Scientist: The target is the Activator of Hsp90 ATPase homologue 1/2-like C-terminal domain-containing protein from Lysobacter.

Target sequence: MQHGEFTIERTYAASPRKLFRAWADPQAKRAWSVCQDGMATIEHRMDFRPGGEEVIVNRGPGDAIHRFHGHYLDIVEDHRIVYGFSMDVDEQRLTASLATVQFLPGDAGTRMVFTEQLAFFDGLQTLQERREGTAVLFDNIALYLHEATAQ

Starting minibinder: DEAFDDAFVDRILRDPSFPPGFWGLLGLSLYIRLARARRRGDEERAARLERARERLSRESPAFAEGFERARRSPRVRRLLERR

Computed backbone of the complex, before any changes:
Amino acid sequence: MQHGEFTIERTYAASPRKLFRAWADPQAKRAWSVCQDGMATIEHRMDFRPGGEEVIVNRGPGDAIHRFHGHYLDIVEDHRIVYGFSMDVDEQRLTASLATVQFLPGDAGTRMVFTEQLAFFDGLQTLQERREGTAVLFDNIALYLHEATAQ
Amino acid sequence: DEAFDDAFVDRILRDPSFPPGFWGLLGLSLYIRLARARRRGDEERAARLERARERLSRESPAFAEGFERARRSPRVRRLLERR
Repeated sequence: MQHGEFTIERTYAASPRKLFRAWADPQAKRAWSVCQDGMATIEHRMDFRPGGEEVIVNRGPGDAIHRFHGHYLDIVEDHRIVYGFSMDVDEQRLTASLATVQFLPGDAGTRMVFTEQLAFFDGLQTLQERREGTAVLFDNIALYLHEATAQ
Repeated sequence: DEAFDDAFVDRILRDPSFPPGFWGLLGLSLYIRLARARRRGDEERAARLERARERLSRESPAFAEGFERARRSPRVRRLLERR
């Protein structure tokens, strides 16, 4: 079994509170968790509290079914979220992960520091593939925040 | 039931914005669909999926690697055997 870790840092033109709410609000989370044209959410359930669960099921390219199943472990309002999760594609488990998200005030807005530590099952997905997919989702956060302010 | 038809393959091979990290997942997904079609004797669907596999593997090494990882995986084999 292979293991890996990566960190992505992004600065968003939003307060820590606004950025935290993009993660905490189910409607916001659903909006930015769809990362490309033609991807559609089939199911989203979210209980945002320590001990709560989140499930996202998306139909993606080639009608592949992507399933996220997460468990919130620690939440500090406006500052930090820690959760464990698994990812499946077409009922096949790809990874099991621990994720940590921090929201740090900075000169140009808020610096989000996301760290994921994970195990890979049968090497069905690589660390680079996971990091690249995650980076796309975080580009979508920027788009979500921009559209929310343009109203 | 028209997953990976010629129109989809044409579109995705021409899309410069398709996320690079998804090619391997497409390979995994196509392998599972192809293996299921063969087990059920759906020859028409299997032929379509094999044609798509050949085109995508030719143009994307990452797709080919994802397909091969799935083909060699004991976990994927066990998943397919549960059906």

Colleague: Every structure and change in binding here is predicted, not measured.

Scientist: Characterise the effect of A3R with R69Q. The binder's Ala3 grazes the target's Gly62 and Asp63. Its Arg69 hydrogen-bonds to the target's Gly123 and Leu124 backbone and pairs with Glu129.

Colleague: Predicted binding suffers badly, and no reliable complex emerges. Glutamine lacks the charge to pair with Glu129, but either change could be responsible.

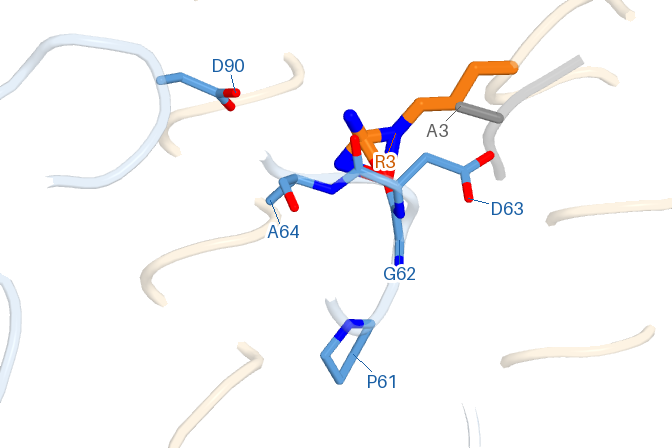
A3R near the target's Gly62 and Asp63, with the old side chain gray, the new one orange and target residues blue. In every panel, a dashed line is a polar contact in that particular model; the discussion ignores those that don't recur across predictions.

Scientist: How would D1S with S60K alter engagement? Neither binder residue touches the target steadily.

Colleague: Modelled engagement strengthens, making this the best design so far. The new residues make no lasting contact either, so contacts don't explain the gain.

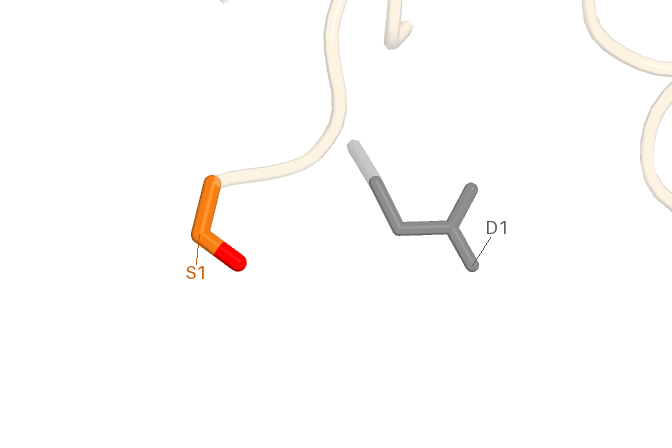
D1S, with the old binder laid onto the new pose and no target residue close enough to draw.

Scientist: Does adding S73K tighten the hold? The binder's loop residue Ser73 hydrogen-bonds to the target's Asp122.

Colleague: Seemingly not; the predicted grip loosens. Lysine bonds to the backbone of Asp122 without forming a salt bridge, and the binder's Arg75 leaves the target's Phe121. Compact serine may fit better.

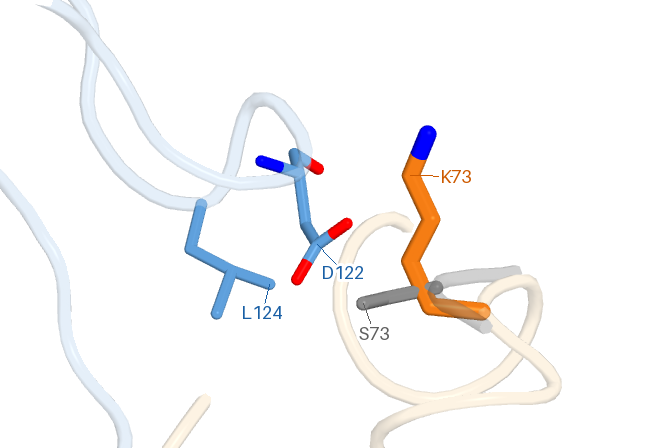
S73K beside the target's Asp122 and Leu124.

Scientist: Does G21A with L79N hurt binding? Gly21, in binder helix 2, skims the target's Glu129 and Glu132. Leu79, in helix 5, lies against the target's Glu91.

Colleague: No, it is predicted to help greatly, and both changes carry forward. Ala21 nestles against Glu129 and Glu132, while Asn79 hydrogen-bonds to the target's Gln92. Alanine may steady the helix and asparagine may suit its polar neighbours, though their shares can't be separated.

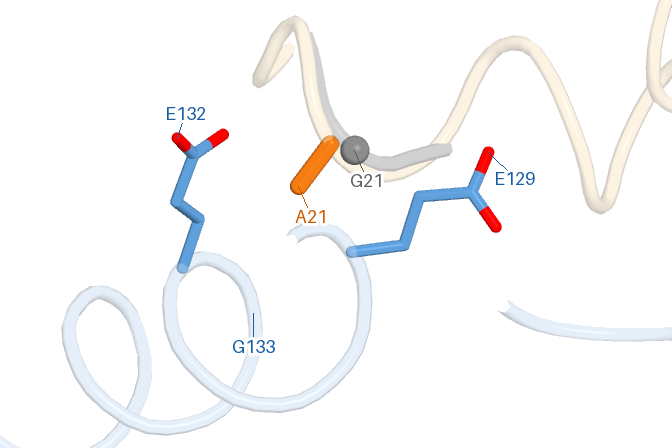
G21A beside the target's Glu129, Glu132 and Gly133.

Scientist: What is the effect of I32V? Ile32, in binder helix 2, rests on the target's Asp90 and Gln92.

Colleague: Computed binding is about the same, so isoleucine stays. Valine keeps only Gln92, while the binder's Arg33 pairs with Asp90, perhaps compensating.

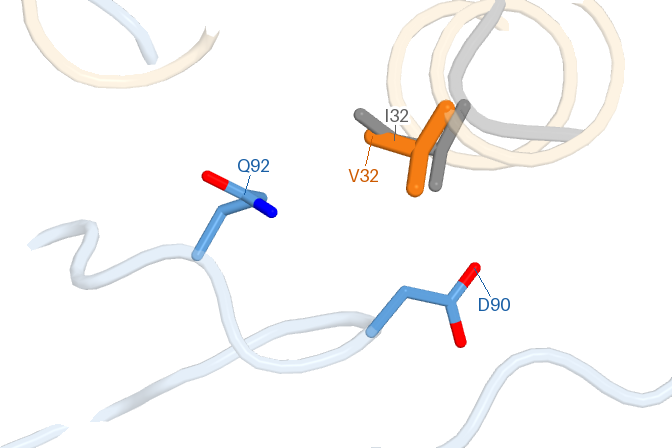
I32V beside the target's Asp90 and Gln92.

Scientist: How would R69Y affect engagement? Arg69, in binder helix 4, ties the target's Gly123 and Leu124 backbone to Glu129.

Colleague: It weakens sharply in the prediction. Tyrosine leans on the target's Asp122 and Leu124, but the hydrogen bonds and salt bridge vanish. Ring contact apparently can't replace them.

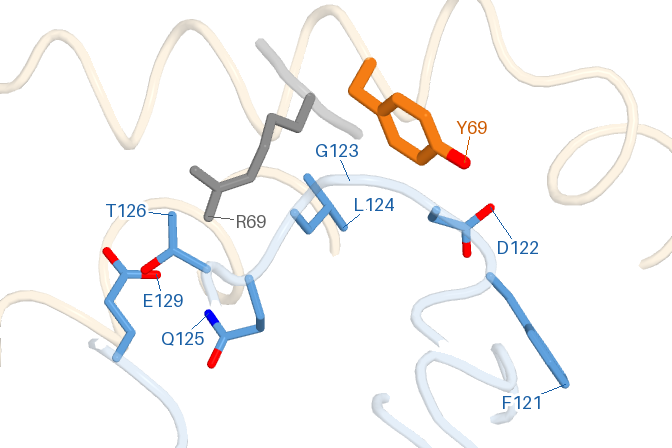
R69Y beside the target's Phe121 to Thr126 and Glu129.

Scientist: Does R69N, a small polar residue at that same site, hold more tightly?

Colleague: Seemingly not; the modelled hold is weaker. Asparagine keeps the backbone bond to the target's Gly123 but loses Leu124 and Glu129, probably lacking both reach and charge.

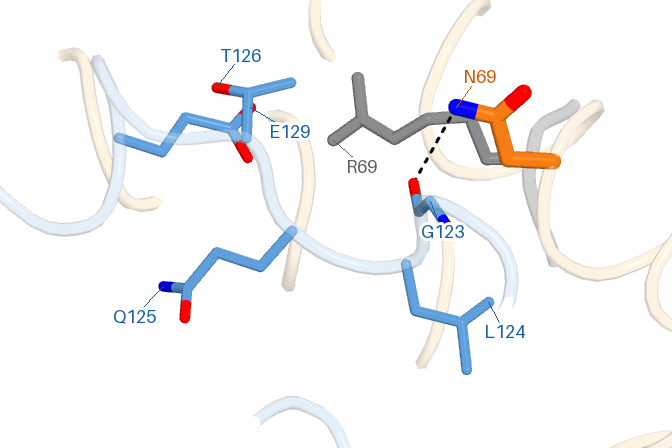
R69N near the target's Gly123, Leu124 and Glu129.

Scientist: Does V76F hurt? Val76, in binder helix 5, sits against the target's Gln92 and Leu124.

Colleague: Yes, predicted binding drops. Phenylalanine touches the same residues, but the binder's Arg69 loses its bond to the target's Gly123. The larger ring may displace its surroundings.

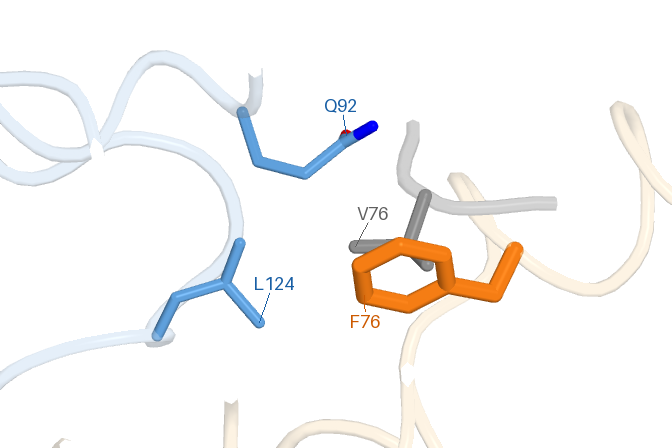
V76F beside the target's Gln92 and Leu124.

Scientist: Characterise R69W, replacing the binder arginine that holds the target's Gly123, Leu124 and Glu129.

Colleague: Binding is expected to suffer severely, and the binder finds no dependable placement. Tryptophan is bulky and uncharged, which again suggests that this site needs arginine's polar tip.

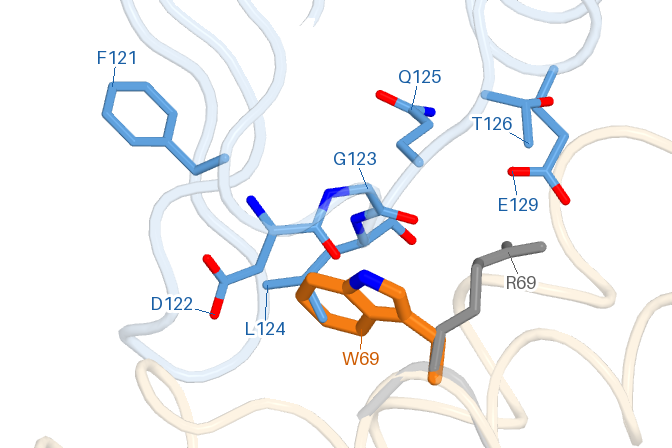
R69W laid onto the earlier design's pose, near the target's Phe121 to Thr126 and Glu129.

Scientist: How would R33L with R72K alter engagement? Arg33, in binder helix 2, hydrogen-bonds to the target's Gly62 and Asp63 backbone. The binder's Arg72 has no steady partner.

Colleague: Predicted engagement is much weaker. Leu33 only brushes Gly62, and Lys72 stays unengaged. Leucine's side chain cannot donate hydrogen bonds, the likelier cause, though neither change is isolated.

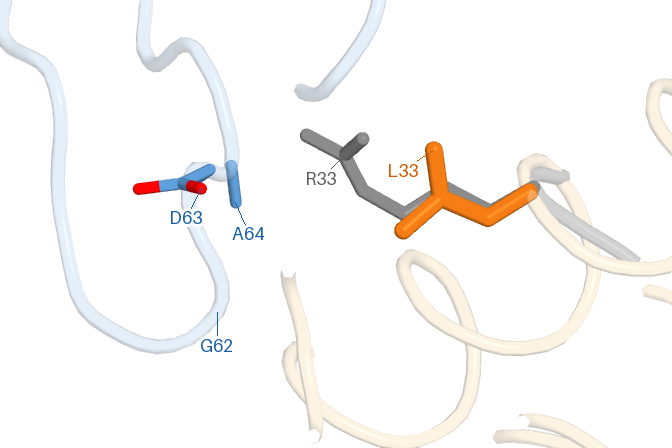
R33L near the target's Gly62, Asp63 and Ala64.

Scientist: Does P74R with R75Y grip more tightly? In binder helix 5, Pro74 hardly reaches the target's Asp122, while Arg75 lies on Phe121 and bonds to Asp122 through its own backbone.

Colleague: Seemingly not; the computed grip stays similar, and neither is kept. Both new residues bond to Asp122 through their backbones, which needs no particular side chain. Tyr75 trades the target's Phe121 for Arg93 and Leu124, perhaps an even exchange.

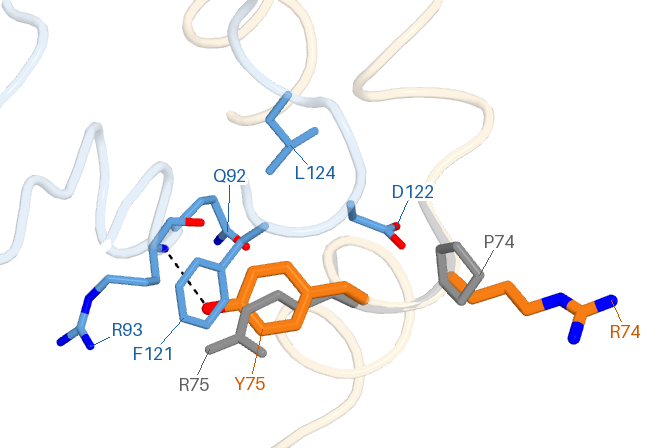
P74R and R75Y near the target's Arg93, Phe121, Asp122 and Leu124.

Scientist: Does F8H hurt binding? Phe8, in binder helix 1, covers the target's Pro61 and Gly62.

Colleague: Yes, by the prediction. Histidine leaves Pro61 and scarcely meets Gly62, and the binder's Ala3 and Pro19 also lose contacts. The cost may come partly from those wider shifts.

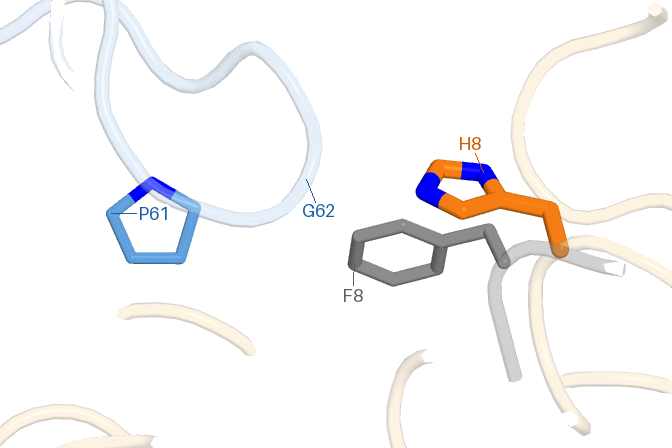
F8H beside the target's Pro61 and Gly62.

Scientist: What does R33K do? The binder's Arg33 currently holds the target's Gly62 and Asp63 backbone.

Colleague: Predicted binding improves, giving a new best design so far. Lysine keeps those bonds and adds a salt bridge to the target's Asp90. Its compact charged tip may serve both at once, whereas arginine gives up Gly62 when it reaches Asp90 in the I32V candidate.

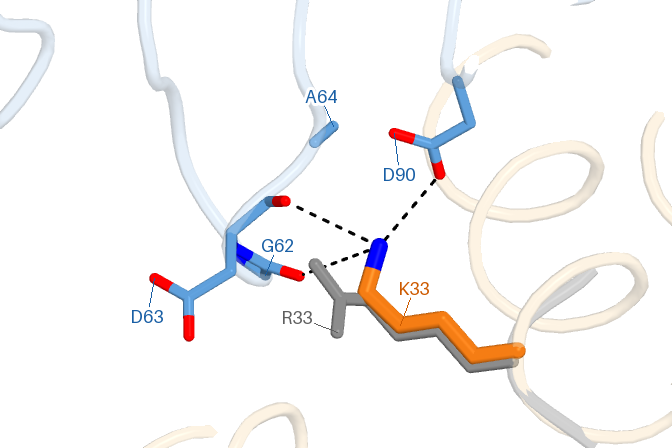
R33K among the target's Gly62, Asp63, Ala64 and Asp90.

Scientist: How would F18G affect engagement? The binder's loop residue Phe18 rests against the target's Pro61.

Colleague: Modelled engagement weakens. Glycine makes no stable contact, and the binder's Pro19 slips off the target's Gln36. Removing the ring probably costs nonpolar contact and loosens the loop.

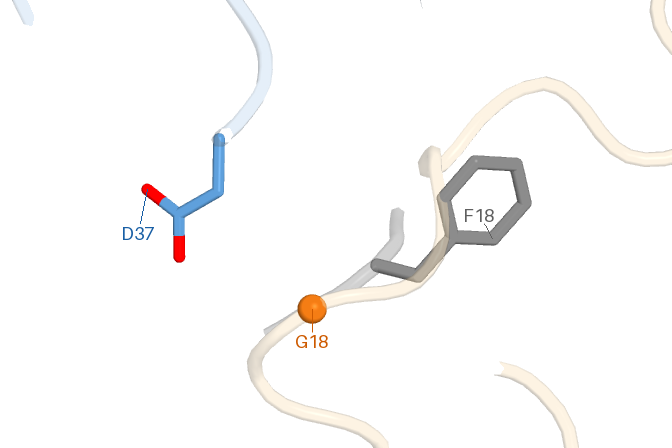
F18G near the target's Asp37, with the old binder laid onto the new pose.

Scientist: Does F8R with L25F hold more tightly? The binder's Phe8 covers the target's Pro61 and Gly62, and Leu25, in helix 2, meets the target's Val89, Leu94 and Gln125.

Colleague: Seemingly not; the predicted grip slackens. Arg8 swaps its contacts for a salt bridge to the target's Asp63, and Phe25 adds the target's His66. New contacts needn't mean a better fit, and which change is costly is unclear.

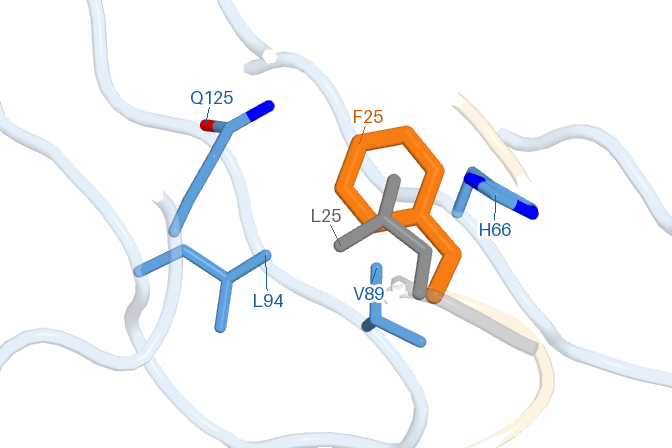
L25F among the target's His66, Val89, Leu94 and Gln125.

Scientist: Does F18Y with N79I hurt? The binder's Phe18 touches the target's Pro61, and its Asn79 hydrogen-bonds to the target's Gln92.

Colleague: Yes, heavily, as modelled. Tyr18 keeps Pro61 and bonds to the target's Asp37 backbone, but the binder's Pro19 shifts off Gln36 and Val136. Ile79 touches Gln92 without bonding. Either the shifted loop or the lost bond could matter.

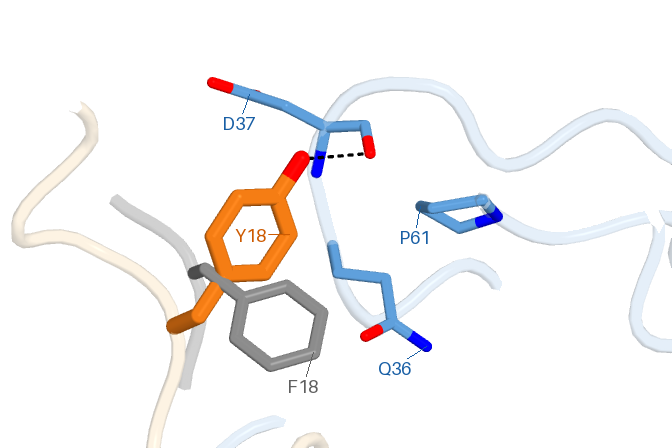
F18Y beside the target's Gln36, Asp37 and Pro61.

Scientist: Characterise P19T with S73K. The binder's Pro19 lies against the target's Gln36 and Val136, and its Ser73 bonds to the target's Asp122.

Colleague: Expected binding suffers. Thr19 only grazes the target's Glu132 and Val136, and Lys73 makes no hydrogen bond to Asp122. S73K is unfavourable alone, so threonine's part is uncertain.

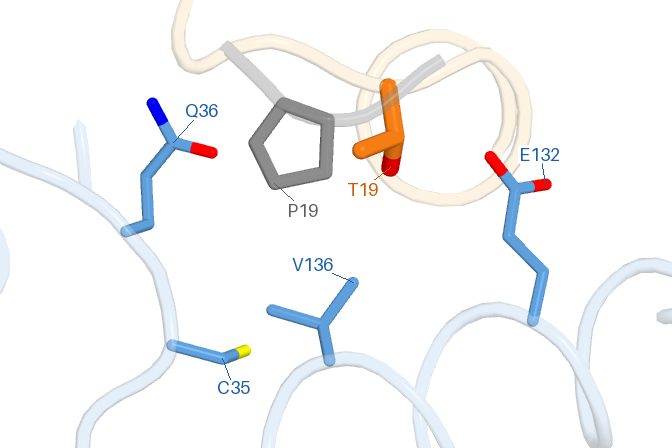
P19T near the target's Cys35, Gln36, Glu132 and Val136.

Scientist: How would F8T alter engagement, replacing the binder's ring over the target's Pro61 and Gly62?

Colleague: Predicted engagement is roughly unchanged, so Phe8 stays. Threonine has no lasting contact, but the binder's Ile12 moves onto Pro61, possibly standing in. The ring therefore seems dispensable, and its loss alone can't explain the histidine result.

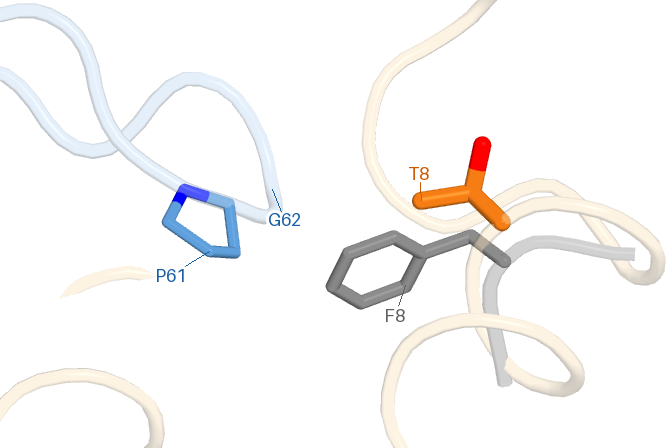
F8T near the target's Pro61 and Gly62.

Scientist: Does A3M with A21R tighten the hold? The binder's Ala3 touches the target's Asp63, and its Ala21 the target's Glu132.

Colleague: Seemingly not; the computed hold loosens. Met3 adds the target's Gly62, while Arg21 lies on Val136 without pairing with either nearby glutamate. The binder's Pro19 loses Val136, suggesting crowding, though methionine may contribute.

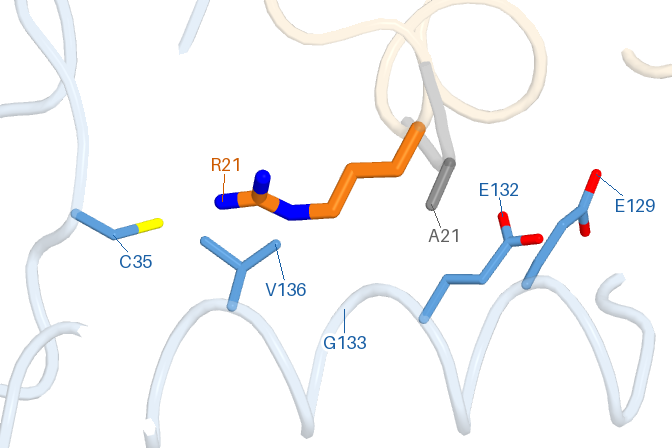
A21R near the target's Glu129, Glu132, Gly133 and Val136.

Scientist: Which design is best overall?

Colleague: The candidate carrying D1S, G21A, R33K, S60K and L79N. It is predicted to bind far better than the start, with a confidently modelled interface.

Final sequence: SEAFDDAFVDRILRDPSFPPAFWGLLGLSLYIKLARARRRGDEERAARLERARERLSREKPAFAEGFERARRSPRVRRNLERR

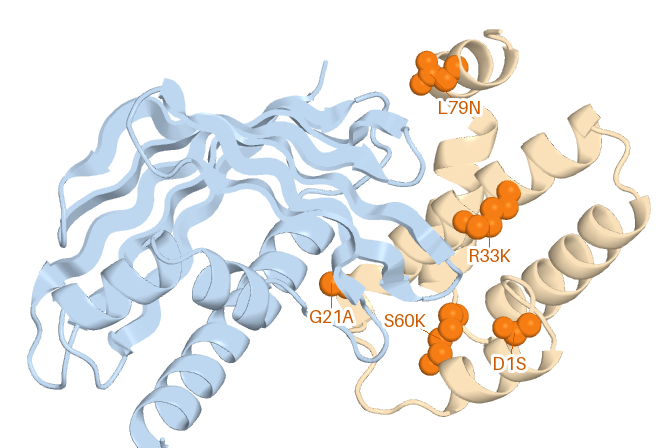
The final complex, with the target pale blue, the binder pale orange and side chains that differ from the start as orange spheres.

Scientist: What does this target want from a binder?

Colleague: The predictions favor long, positively charged hydrogen-bond donors where target backbone lies beside an acidic side chain. The binder's Arg69 serves the target's Gly123, Leu124 and Glu129, and its Lys33 serves Gly62, Asp63 and Asp90.

Around them, they favor the binder's Phe18 on the target's Pro61, modestly sized Val76 against Leu124, and small, polar Ser73 at Asp122. Alanine at binder position 21 and asparagine at 79 are favored as a pair. The binder's Phe22, Leu25 and Leu28 supply nonpolar contact, though none is changed alone. Positions 8, 32, 74 and 75 tolerate some substitutions.

The predictions argue against uncharged residues at 69 and probably 33, lysine at 73, a bulky ring at 76, glycine at 18 and histidine at 8.